Scientist: The target is a DUF5753 domain-containing protein from Nocardia, possibly just one domain of it. Its sequence is MGMESVARELTSFQQSALSGLLQTADYARTMDRKFFPVETEEQIAKRVELRKRRQGVITRNRQPARLTATVHEAVLRTVIGGPRIMAAQLRHLADLSTMPNIELRVLPFRSGLPVGVATGPFTILSFGSDRNGDSIEPTVVYAEAYTGAMYFEKANDVRRYSEAYELTQRAALDVRPSRDLLREVAREHQRER

The starting binder, a 63-residue minibinder, is DELDAIDKYLDKVDKILDDDDDDDDDDKSNRRPAAIFQLLASEAGPQGYKFLGKLVKELMKKQ

The two are predicted to dock like this:
């Protein structure tokens, strides 16, 4: 088998809000209404539809991208759109975490700041290697701030983010306890008004 | 406007990356930027749309 594989892998850490790949339509709509307060409902609906379509990269049947994600417990407890929308969002995460191409962990509050600083949210994009072990595409890091995005390709920057992710994941709950917590917090939201 | 450009390029990206014919290496130089763009567009929130819009412009110029 001599075929070169173009692996599509995302490794992400989210601190306060979910990235677009993980959002339900209602969660995304809530956020977009706040960020674009003067747009019409039709314009917001278009944004949400396009975001949901882009999620196909991890949900499609053929060659889905691999996602390894850690979300901070704060994400679970920051109420977006009210308790019912938030409960549905957390159940959606739990369901996604059962897919073979998705690993999802929760970093609990009790773990503090495993890196020793607040890193902000970030996503590491990686690709497969050729037969010599050389990467087919360079690993890159994408990080959003309030007014823009940063993009890192230099090996030192990529290494720093990779190390930060490893420390964060090591301090996170494992996949099964994380899924249990997602479902538990969803039930907590559902019981609240 | 930026959203429209991003959306149209994603259709093109889907075509580039969804091709099952691995024997056609003519587009190999386009597969890598397309794969990166697909992943970024799937992650990005509205704060990233300006960056993605610039990236689309650069990728369209290389045709």

What is the site like?

Colleague: It combines strands bearing L10, L125, Y142 and Y151, nearby loops, and an arginine-rich helical stretch including R47, R53 and R54. Every structure and binding effect we discuss is computed, not measured.

Scientist: Can D11W+S42F be regarded as beneficial for engaging the target?

Colleague: No, it is predicted to be detrimental. Binder D11 only grazes target R53, but S42 nestles against target L21 and R54, sharing a backbone hydrogen bond with L21. The mutant has no reliable placement. Phenylalanine may crowd that spot, though the tryptophan could also be responsible.

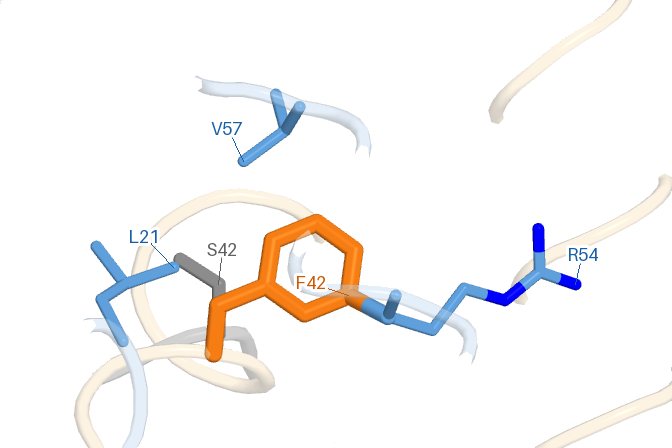
S42F beside target L21, R54 and V57, with the old side chain gray, the new one orange and target residues blue. In every panel, a dashed line is a polar contact in that particular model; some don't hold up in repeat predictions, and the text doesn't count them.

Scientist: Up, down or flat: binding after Q47W?

Colleague: Down, in the prediction. Binder Q47, in helix 3, rests against target Y146. With tryptophan, no dependable binding arrangement emerges, so perhaps the large ring fits poorly beside that loop.

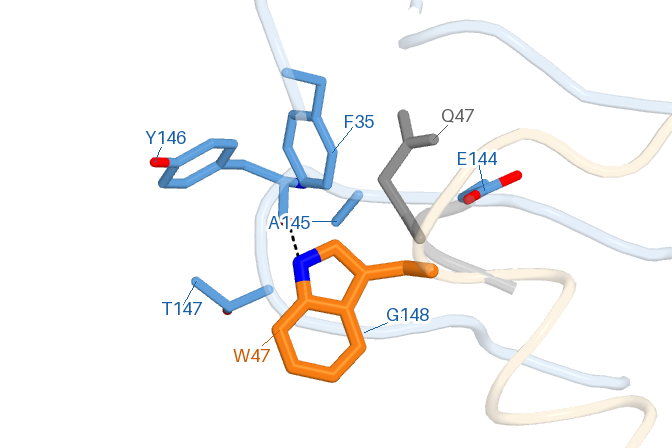
Q47W near target F35, E144 and Y146.

Scientist: Does R32E+P33S+L39Q+S42T enhance binding?

Colleague: No, predicted binding falls sharply, and the complex becomes uncertain. In binder helix 2, R32 forms a salt bridge with target E137, which glutamate would tend to repel. Binder L39 lies against target R8, L10 and L125, a largely greasy patch less suited to glutamine. Either could hurt, but neither is separated from P33S or S42T.

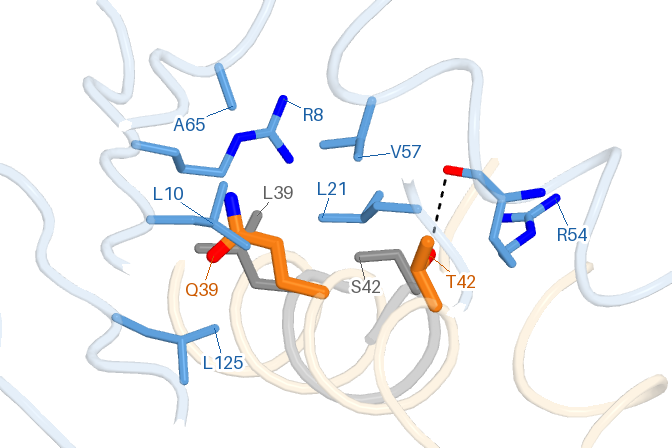
L39Q and S42T among target R8, L10, L21, R54 and L125.

Scientist: Does L40K compromise recognition of the target?

Colleague: Yes, modelled recognition suffers. Binder L40 touches target L125, Y142 and Y151, whereas lysine keeps only Y151. Binder S42 also loses target R54, and A44 loses target Y142. A charge seems ill suited to this hydrophobic surface.

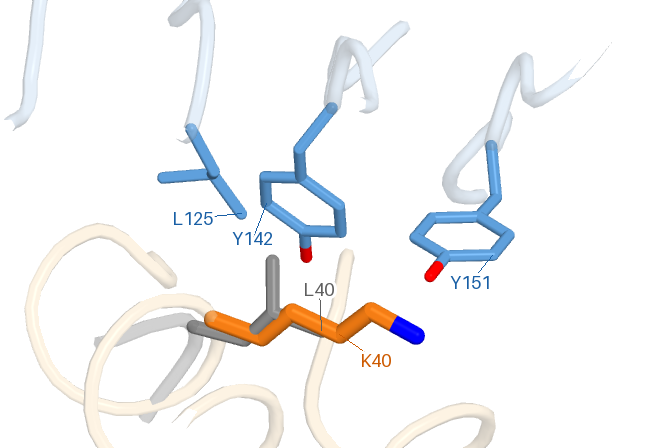
L40K beside target L125, Y142 and Y151.

Scientist: Would you estimate that S42A+F51L improves, impairs or maintains binding?

Colleague: It likely improves it, and this mutant replaces the start as the best design so far. Binder A42 still meets target L21 and R54, and L51 still meets target Y142 and Y151. Alanine favors helices and has no hydroxyl to bury, but the contacts don't explain the gain or say which replacement earns it.

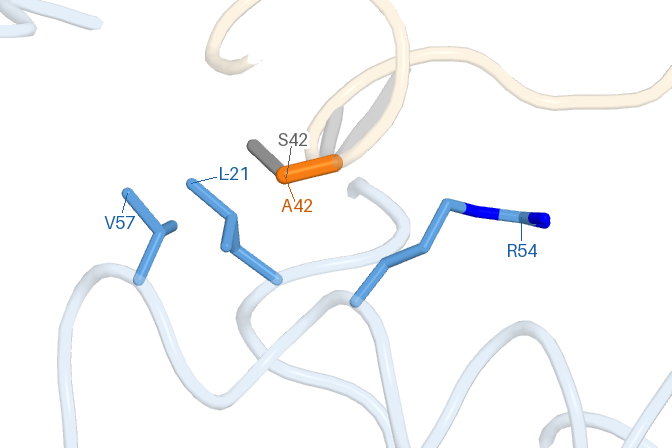
S42A beside target L21, R54 and V57.

Scientist: Building on that, is L3E+R32N+I36F+A42F beneficial?

Colleague: No, it is predicted to be severely detrimental, with no credible docking. The replacements put a charge where binder L3 meets target R47 and L50, remove R32's bridge to target E137, and enlarge I36 against target F127 and Y151. Phenylalanine at binder position 42 again accompanies a loss, which suggests crowding without isolating it.

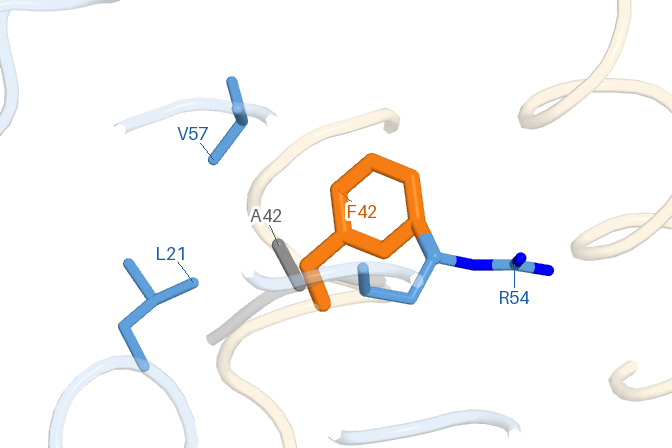
A42F beside target L21, R54 and V57.

Scientist: Which way does binding go after E43K+P46V?

Colleague: Far down, by prediction, and the binder's position is unresolved. Binder E43 hydrogen-bonds to target S19 and T123, while P46 leans on target F35 and F36. Lysine cannot accept hydrogen bonds as glutamate does, and losing proline may alter the start of helix 3. Either could matter.

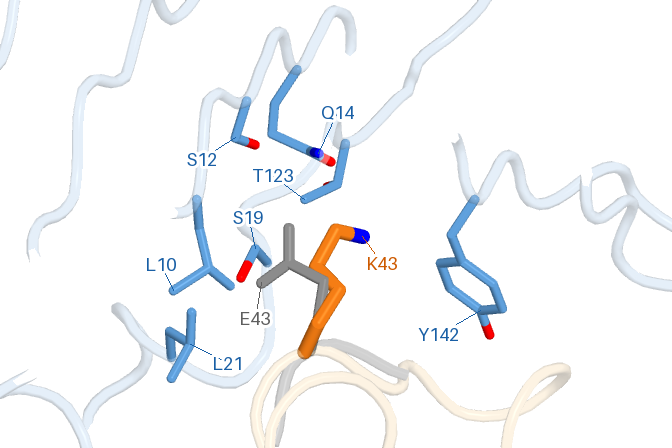
E43K near target S19, T123 and Y142.

Scientist: Does the P33R+Q38E mutant enhance binding?

Colleague: No, predicted binding is about the same, so it isn't carried forward. Binder position 33 has no lasting contact either way. At 38, glutamine's hydrogen bond to target R8 gives way to salt bridges with target R8 and R60. These look favorable, so the contacts leave the flat result unexplained.

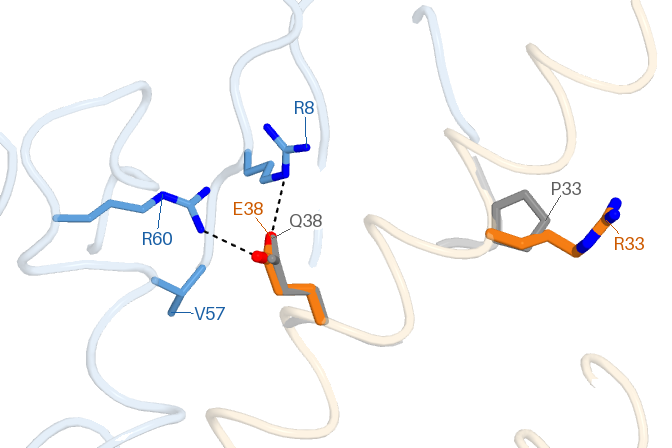
Q38E and P33R, with target R8, V57 and R60.

Scientist: Does D18E+Q38L+A44M+G45N compromise recognition?

Colleague: Yes, badly in the prediction, which finds no trustworthy complex. Leucine cannot keep binder Q38's hydrogen bond to target R8, and D18E lengthens the partner of target R62. In the binder's short loop, A44 touches target Y142 and G45's backbone bonds to target E144. Larger residues might distort that turn, though the blame can't be assigned.

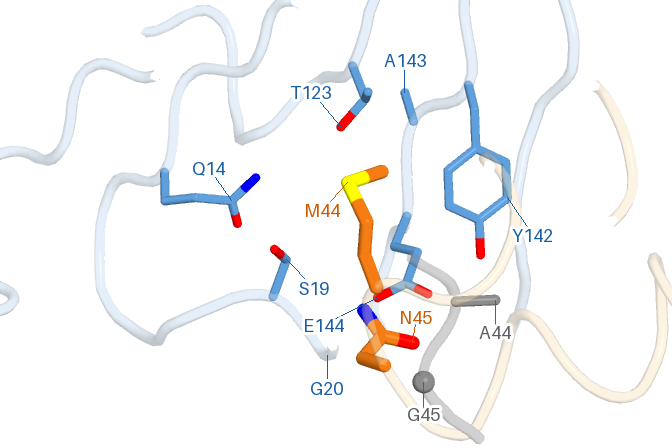
A44M and G45N, laid onto the earlier design's pose, near target T123, Y142 and E144.

Scientist: What is your estimate for D23E+R31F+A35R+A44Q?

Colleague: It likely impairs binding. Binder positions 23 and 31 have little contact, and R35 gains a salt bridge to target E137. But Q44 trades target Y142 for a backbone bond to target R51, while binder E43 and G45 lose their hydrogen bonds to target T123 and E144. Disturbing the turn may outweigh the gains.

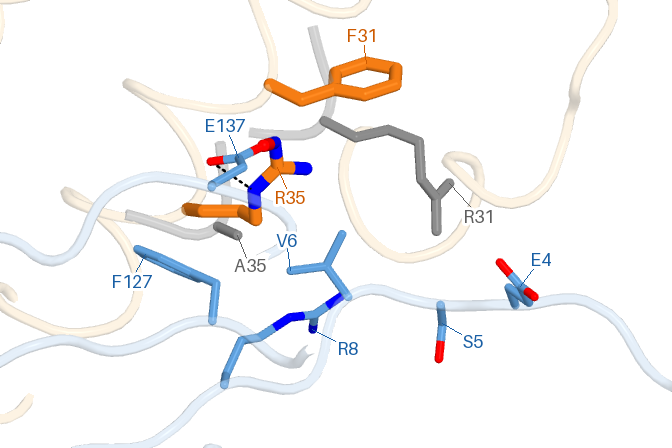
A35R and R31F near target E4, V6, F127 and E137.

Scientist: Can L3F+R32Y+E43Q+L51F be considered beneficial?

Colleague: Yes, it is predicted to be beneficial and becomes the best design so far. Binder F3 adds target K46 to R47 and L50. Y32 gives up the salt bridge but lies against target V6, I136 and E137. Q43 keeps the hydrogen bond to target T123, and the restored F51 reaches target A149. Broader aromatic contact plausibly helps, but no replacement can claim the credit alone.

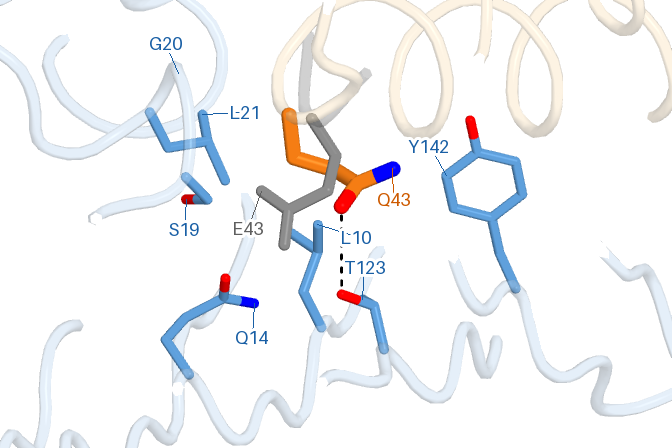
E43Q among target S19, G20, L21, T123 and Y142.

Scientist: And Q38E alone on that design: up, down or flat?

Colleague: Up, as computed, making it the best design so far. Binder E38 stays against target V57 and replaces the hydrogen bond to target R8 with salt bridges to R8 and R60, so complementary charge is the likely reason. Earlier, P33R or the different background may have masked the benefit.

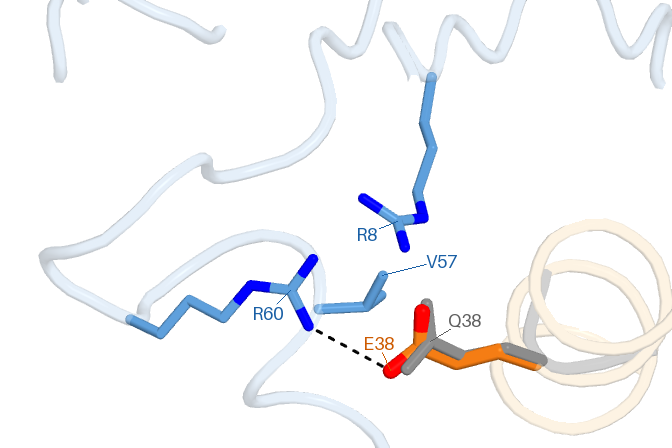
Q38E with target R8, V57 and R60.

Scientist: Does D1I enhance binding?

Colleague: No, it reduces predicted binding. At the binder's tip, D1 forms a salt bridge with target R47, whereas isoleucine finds no stable partner. Swapping that charge for an exposed hydrophobic group probably accounts for the drop.

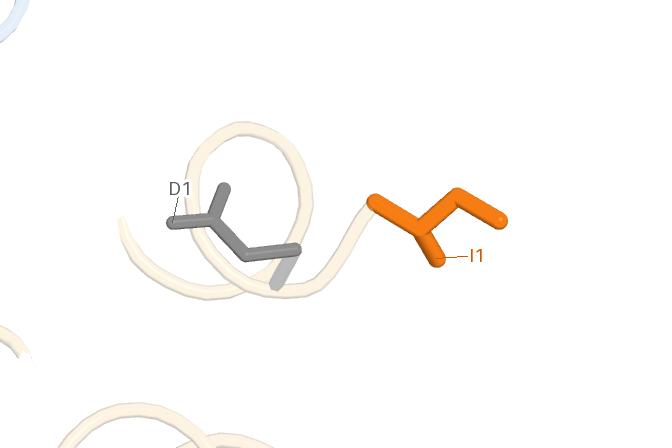
D1I, with the old binder laid onto the new pose and no target residue close enough to draw.

Scientist: Does K12I+D19N+I36V+V56A compromise recognition?

Colleague: No, modelled recognition improves, and this becomes the best design so far. Of these binder positions, only 36 steadily touches the target, with valine meeting Y151 as well as F127. Binder Q43 gains target L10, and Y49 gains target F36. The smaller valine may let helix 2 settle, though the other replacements could contribute. Binder D1's bridge disappears too, so it appears dispensable here.

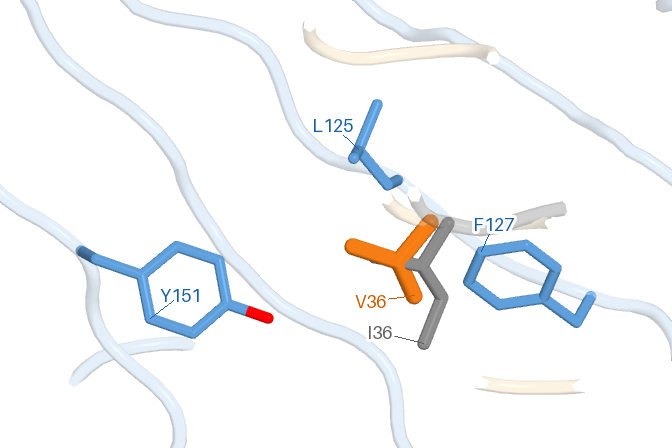
I36V beside target L125, F127 and Y151.

Scientist: Would D20A+Q43H+A44V+Y49E improve, impair or maintain binding?

Colleague: It likely impairs it greatly, and the binder shifts. Binder position 20 has little contact, and H43 still hydrogen-bonds to target T123. V44 adds bulk at the turn, while E49 exchanges tyrosine's contacts with target F36 and R51 for a salt bridge to target R47. Binder L10, V36 and F51 each lose some contact, so the new polar bonds may come at the cost of overall fit.

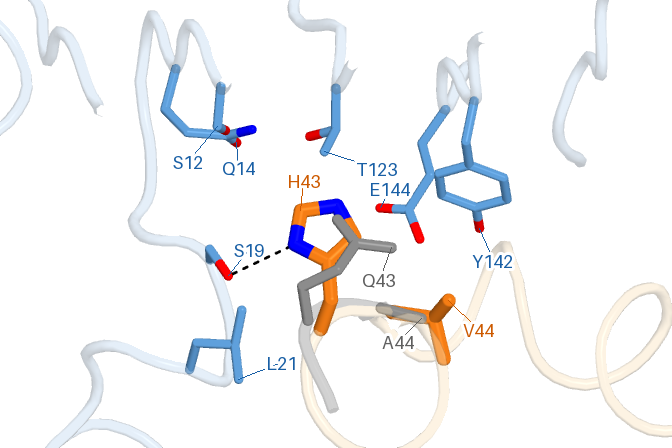
Q43H and A44V near target S19, T123, Y142 and E144.

Scientist: Is V36L+L40F beneficial for engaging the target?

Colleague: No, it is predicted to be detrimental. Both larger side chains reach target V140, and F40 also touches target Y151. Yet binder E38 loses its bridge to target R60, and Q43 loses target L10. The added bulk may nudge helix 2 away from those partners.

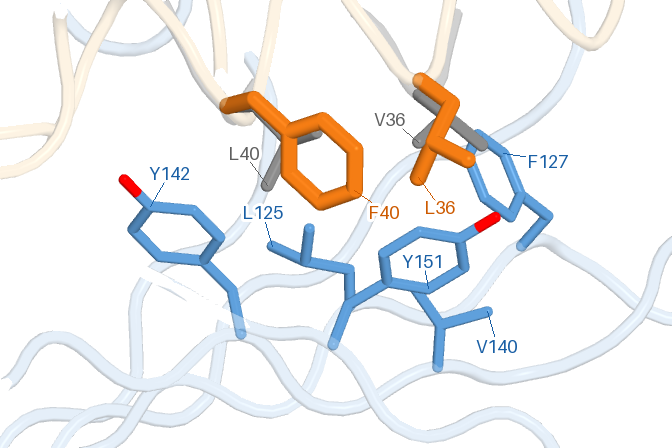
L40F and V36L among target L125, F127, V140, Y142 and Y151.

Scientist: Which design is best overall?

Colleague: The one that adds K12I+D19N+I36V+V56A to the earlier gains. Its predicted binding is far better than the start's, with a confidently modelled interface. Its sequence is DEFDAIDKYLDIVDKILDNDDDDDDDDKSNRYPAAVFELLAAQAGPQGYKFLGKLAKELMKKQ

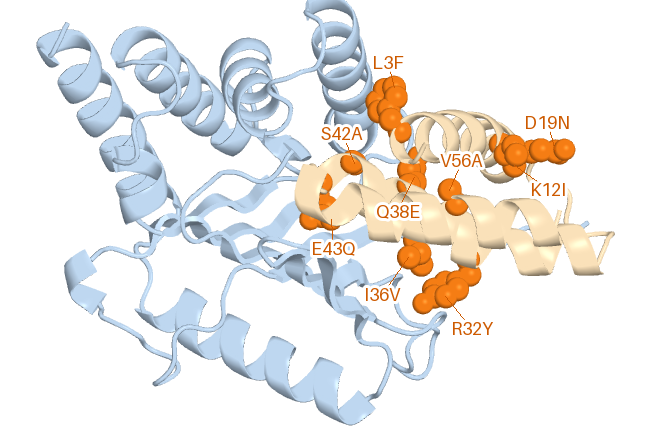
The final complex, with the target pale blue, the binder pale orange and side chains that differ from the start as orange spheres.

Scientist: So what does this target want from a binder?

Colleague: The predictions favor a helix 2 with moderately sized hydrophobic residues, V36, L39 and L40, covering target L10, L125, F127, Y142 and Y151. They favor a small residue at binder 42, a hydrogen-bonding partner for target T123 at 43, and a compact A44 and G45 turn leading into P46.

Around that core, acidic binder residues suit the target's arginines: E38 for R8 and R60, the best isolated gain, with D7 for R53 and D14 for R54. Aromatics at binder 3, 32, 49 and 51 fit the edges, though their individual worth is untested.

The predictions disfavor lysine at binder 40, tryptophan at 47 and isoleucine at 1. With less certainty, since those replacements came in groups, they also argue against extra bulk at 36, 40, 42 and 44.